# Side-chain substitutions in a minibinder against streptothricin hydrolase

Target, streptothricin hydrolase: MSKTALLIVDAQNEMFDPANPVDQSEKLLENLQSLLQKARSAKVPVIYVQHNDAGLVKGTDFWQIHSSLTPEEGDVVIQKWAADSFQETELLETLKNEGIQKLVIGGNQTEHCIAATTRRASDLGFDVVLVKDAHGTWDSDDFTSKQIINHQNELLSHFATLQGTNEITFEQ

Starting binder, 80 residues: SKEELERALDGAIGDFLYQVHRLQLFQGRVARAEAASDPGSPEAKAQAKEQERKVQMAKEEIESVFREVERLQEAVAAAN

A model of the two together, with the target as the first chain:
Amino acid sequence: MSKTALLIVDAQNEMFDPANPVDQSEKLLENLQSLLQKARSAKVPVIYVQHNDAGLVKGTDFWQIHSSLTPEEGDVVIQKWAADSFQETELLETLKNEGIQKLVIGGNQTEHCIAATTRRASDLGFDVVLVKDAHGTWDSDDFTSKQIINHQNELLSHFATLQGTNEITFEQ
Amino acid sequence: SKEELERALDGAIGDFLYQVHRLQLFQGRVARAEAASDPGSPEAKAQAKEQERKVQMAKEEIESVFREVERLQEAVAAAN
């Protein structure tokens, strides 16, 4: 029997800054809230990964996890400094100590932290579900955010099962 | 092993590209602060100075990650 955890990556205020949010940030927040509600109703462990860098300094407003996604008692918050959520963090040890074999992943940023974390989780042997409509990014110089998201979903389908938010059930 | 070094190299290249993205984001914020309707206000000046500090920190981080990429490239070559 495979034990599942919900992994929320970089759901921090910088990504949802009203002055320059990730594309369709309101829908992304709704989807992440839905995943949280489903996970908690099913008593599935919730793990947040919180990024730190020059623009995401501990204690600042940008660094805080968005208030609509606030961690609850018993949730785990892992601090990271690289795109790969496993790199030099407690994430692997935490997952192993909880007996987790399956990860449901959503958050930011599609082509960076989400892609790196999804690929690494697959390489480490986890059964990975990437929630295809629960990650986001900005436009780049060459591609729209939608193009980036669609492309990454296609690439990551080789390492993860893709499901929409409404398809996630957390059933054992 | 050579495979472990290659994975580490791929990770470091990804970190480098990510740090370049962060630099561009901070540079964009400096540009917006300089274009503010009251750029001479104490608030606008403080914001611009803070973003310039973040730009400098991001440049230093890029240099650090680039050196790690170089170190790993040499290690991979030596493992052949």

The target site is made mostly of loops, including D53–L56, W81–A83 and those bearing N20, Q109, H112 and W138. Helices contribute E14, F62 and C113, and a strand contributes H51. All structures and binding effects described here are computed, and none is measured.

Each mutant is compared with the parent sequence, meaning the best design up to that point. Substitutions always refer to the binder.

## The two binder helices

Y18S/R29Y, in helix 1, is predicted to impair binding. It removes an aromatic ring at one position and replaces a positive charge with a ring at the other. Neither the starting binder nor this mutant has a reliable placement on the target, so contacts cannot explain the difference.

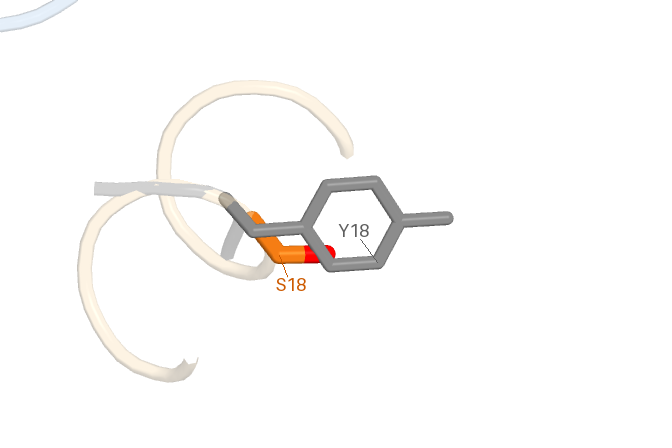
Y18S, with the old binder laid onto the new pose and no target residue near enough to draw; close-ups show old side chains in gray, new ones in orange and target residues in blue. Throughout, dashed lines are the polar contacts of just the one model drawn; the text follows the consensus of the predictions, so the two can differ.

With K54S, in helix 2, the modelled interaction gets much stronger. The binder now has a defined pose, in which its S54 rests against target A54 and hydrogen-bonds to that residue's backbone. A short polar side chain may allow a closer approach to this loop than a long, charged lysine. The mutant becomes the parent sequence.

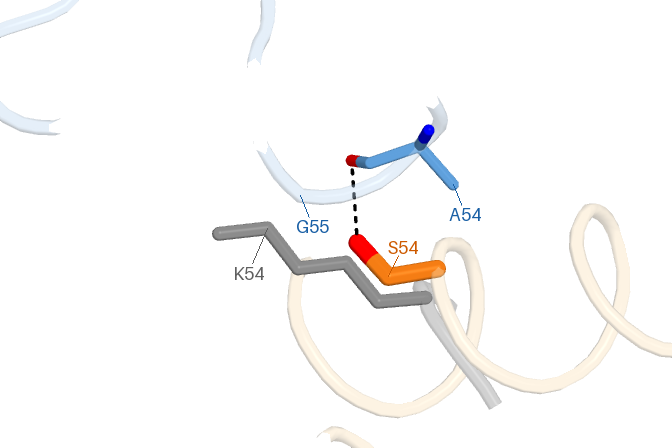
K54S with target A54 and G55.

L25W is expected to be a much weaker binder. The parent's L25, in helix 1, lies against target W138, whereas the mutant cannot be placed reliably. A bulky, rigid indole may not fit the space that leucine occupies.

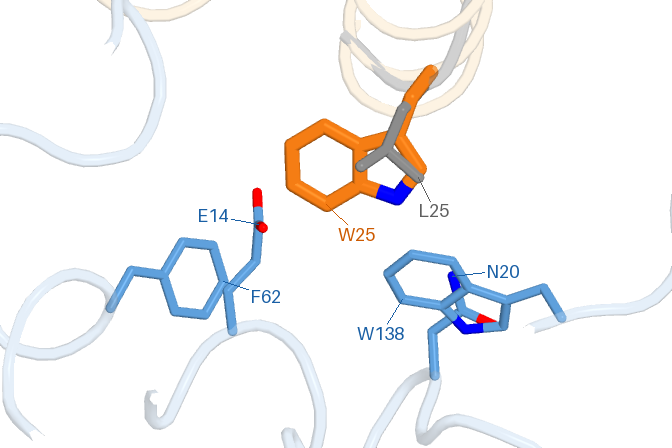
L25W laid onto the earlier design's pose, with target E14, N20, F62 and W138.

L17N is predicted to be harmless, with no clear gain. Leucine and asparagine both only graze target H112, so polarity probably matters little at this peripheral helix 1 position. The parent sequence is retained.

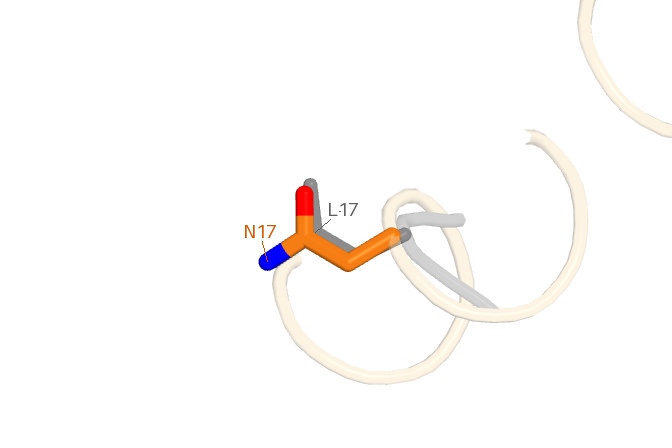
L17N, with no target residue near enough to draw.

## Contacts around target A83, W138 and G55

The modelled interaction gets much weaker with D15F/F26T, and no dependable pose remains. In helix 1 of the parent, D15 hydrogen-bonds to the backbone of target A83, and F26 covers target A54 and G55. A phenylalanine side chain cannot make that hydrogen bond, and threonine offers far less packing surface than a ring. Either change could be responsible.

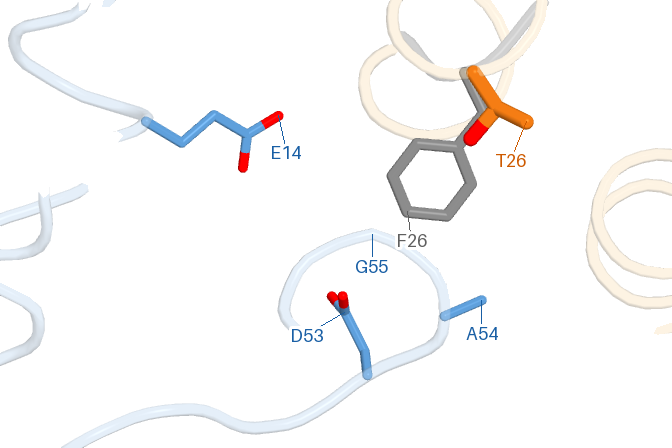
F26T with target E14, D53, A54 and G55.

L25G/R29E is predicted to be very harmful, again leaving the binder's position uncertain. Glycine removes the side chain that meets target W138 and also tends to destabilize helices. Glutamate reverses the charge of R29, which forms a salt bridge with target E14 and packs against both E14 and F62. This mutant alone cannot separate the two effects.

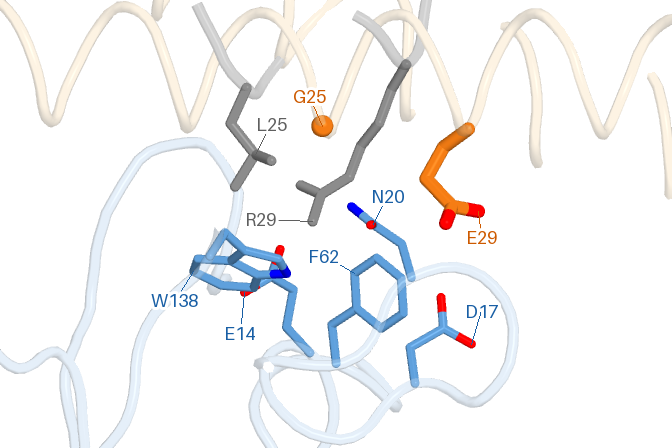
L25G/R29E with target E14, D17, N20, F62 and W138.

A58F, in helix 2, is predicted to improve binding greatly. Alanine only brushes target A54, while phenylalanine spreads across target D53, A54 and G55. The small side chains of this loop probably leave room for a flat ring to lie close to the backbone.

Contacts also shift elsewhere. Binder R22 gains packing with target L56, R32 reaches target N20, and R29 hydrogen-bonds to the target G55 backbone. Packing is lost between binder H21 and target W138, binder F26 and target A54, and binder R29 and target E14. The substitution is carried forward.

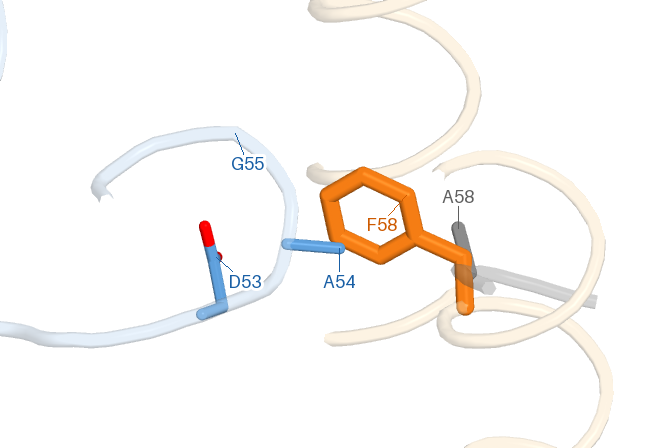
A58F with target D53, A54 and G55.

## The target's W81–A83 loop and acidic residues

Y18F/E61R is expected to be a stronger binder. Either ring at position 18 packs against target H51, A82, A83, H112 and C113. In helix 2, E61 has no persistent target contact, but R61 hydrogen-bonds to the backbone of target W81, plausibly because arginine is long and can donate to a carbonyl. Both substitutions enter the parent sequence.

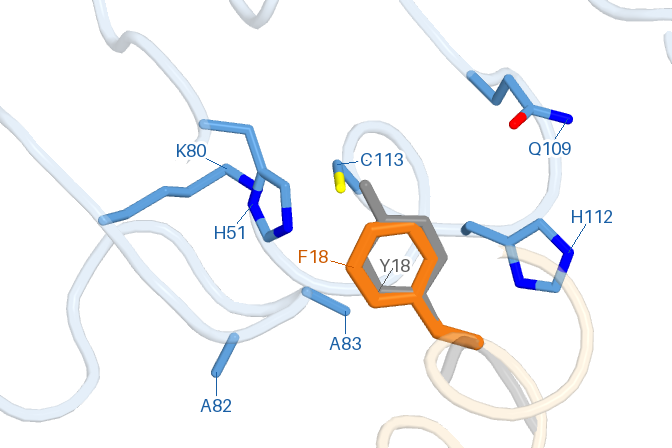
Y18F with target H51, K80, A82, A83, Q109, H112 and C113.

For D15Y/R29V, the modelled interaction gets weaker. Tyrosine still touches target A82 but loses aspartate's hydrogen bond to the A83 backbone. Valine keeps contact with target F62 but gives up the E14 salt bridge and the G55 hydrogen bond.

Binder Q19 and R61 also lose their bonds to the target W81 backbone, and F18 loses contact with target A82, although S54 regains packing on target A54. The pattern suggests a looser hold on the W81–A83 loop, but the effect cannot be assigned to one substitution.

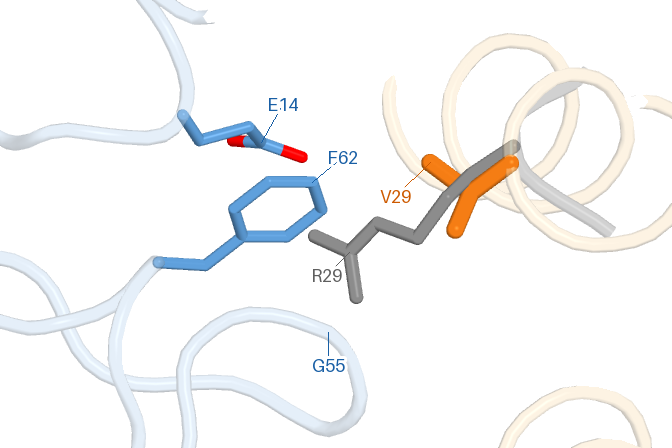
R29V with target E14, G55 and F62.

R22D/M57V is predicted to impair binding severely, and the mutant has no well-defined pose. The parent's R22, in helix 1, forms salt bridges with target E14 and D53 and lies against L56, so aspartate would bring a negative charge toward acidic partners. In helix 2, the shorter, branched valine may also lose methionine's contact with target A54.

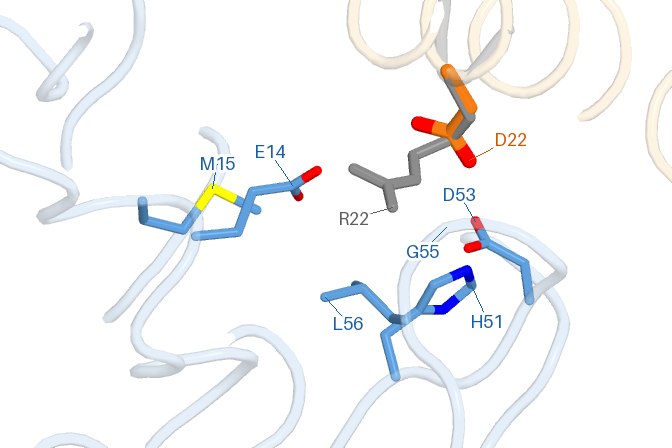
R22D laid onto the earlier design's pose, with target E14, M15, H51, D53, G55 and L56.

## The target's H51–H112 pocket and the E14 side

F18S is expected to be a far weaker binder. Phenylalanine touches target H51, A82, A83, H112 and C113, while serine retains only H112. Binder Q19 also loses its hydrogen bond to target W81, and H21 no longer packs against target Q109. Serine probably leaves the pocket underfilled, unsettling the neighboring contacts.

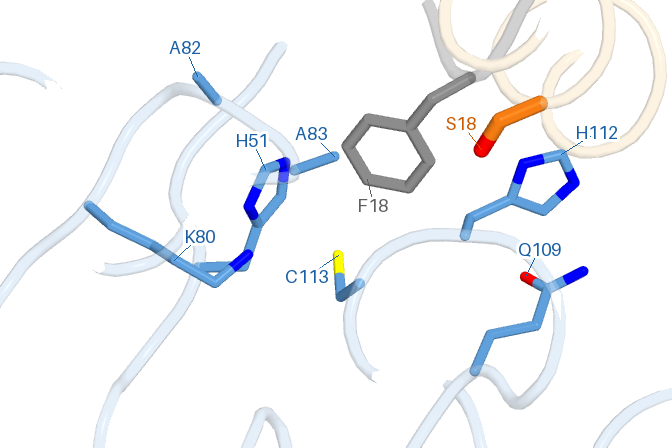
F18S with target H51, K80, A82, A83, Q109, H112 and C113.

With R22P, the modelled interaction gets much weaker and the binder has no reliable placement. Proline cannot make arginine's salt bridges to target E14 and D53, and it interrupts backbone hydrogen bonding within a helix. The loss may therefore reflect distortion of helix 1 as well as missing contacts.

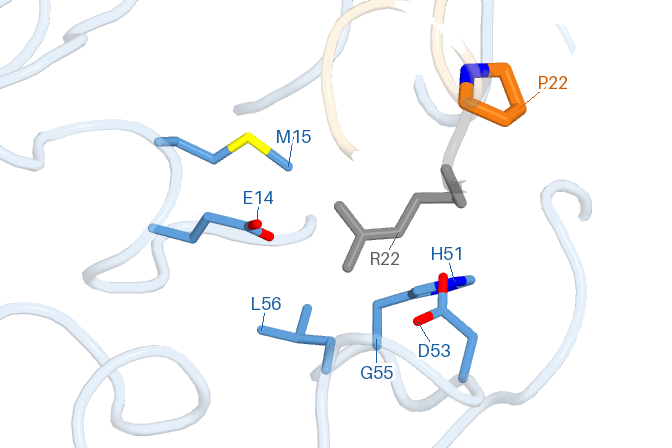
R22P with target E14, M15, H51, D53, G55 and L56.

F18M leaves predicted binding about the same. Methionine loses target C113 but still packs against H51, A82, A83 and H112. The pocket appears to need nonpolar bulk more than an aromatic ring specifically. The parent sequence keeps F18.

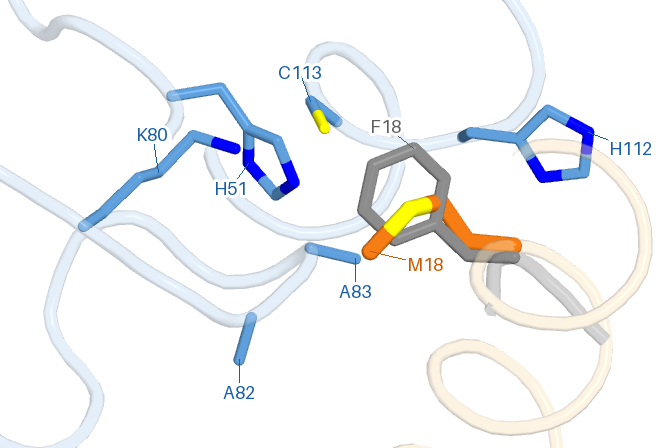
F18M with target H51, K80, A82, A83, H112 and C113.

F18Y, which restores the original residue, is predicted to be harmless and is not adopted. Tyrosine contacts the same target residues as phenylalanine, and its hydroxyl makes no evident difference. The earlier gain from Y18F/E61R therefore most likely comes from E61R.

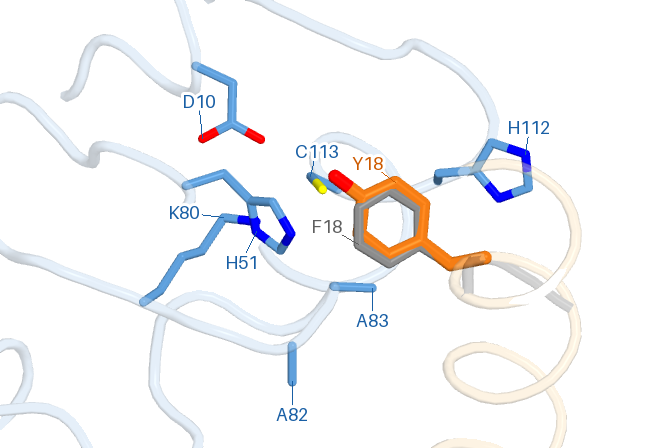
F18Y with target D10, H51, K80, A82, A83, H112 and C113.

For R29E/F58M, the modelled interaction is essentially unchanged. E29 loses the salt bridge and the hydrogen bond to target G55, and sits near the like charge of target E14 while packing against E14 and F62. M58 only skims the target D53–G55 stretch that phenylalanine covers.

These losses do not explain the neutral result, though new packing may compensate: binder H21 meets target W138, L25 meets target E14, and S54 meets target A54. R29 thus seems dispensable in this background, which tentatively points to glycine as the main problem in L25G/R29E. The parent sequence stands.

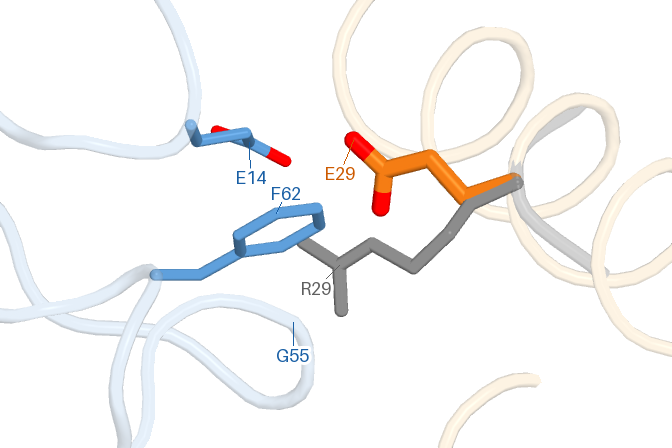
R29E with target E14, G55 and F62.

## The interface as a whole

The best design carries Y18F/K54S/A58F/E61R. It has a confidently modelled interface and is expected to be a much stronger binder than the starting sequence.

Final binder: SKEELERALDGAIGDFLFQVHRLQLFQGRVARAEAASDPGSPEAKAQAKEQERSVQMFKERIESVFREVERLQEAVAAAN

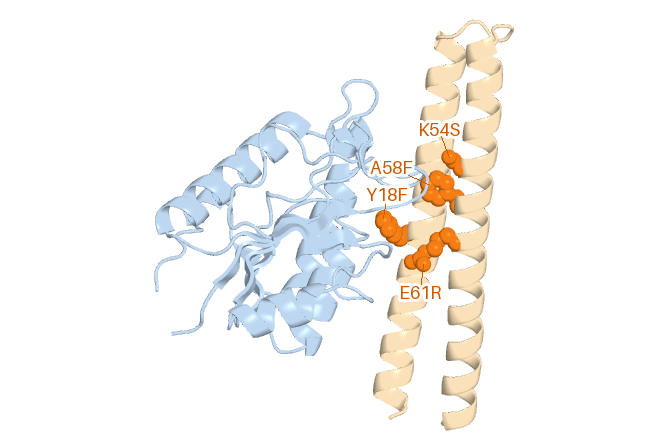
The final complex, with the target in pale blue, the binder in pale orange and side chains that differ from the start as orange spheres.

On binder helix 1, the predictions favor a large, mostly nonpolar residue at position 18, where phenylalanine, tyrosine and methionine all suit the target's H51–H112 pocket. They also favor arginine at 22 facing target E14 and D53, and leucine at 25 against target W138. D15 and F26 are worth keeping, although each is changed only alongside another substitution. Positions 17 and 29 appear more tolerant.

On helix 2, the predictions favor serine over lysine at 54, even though it has no steady target contact in the final model. They favor a large nonpolar side chain at 58 over the target's D53–G55 loop, and probably arginine at 61 to reach the target W81 backbone. The changes to avoid are serine at 18, proline at 22 and tryptophan at 25, and probably also aspartate at 22 and glycine at 25.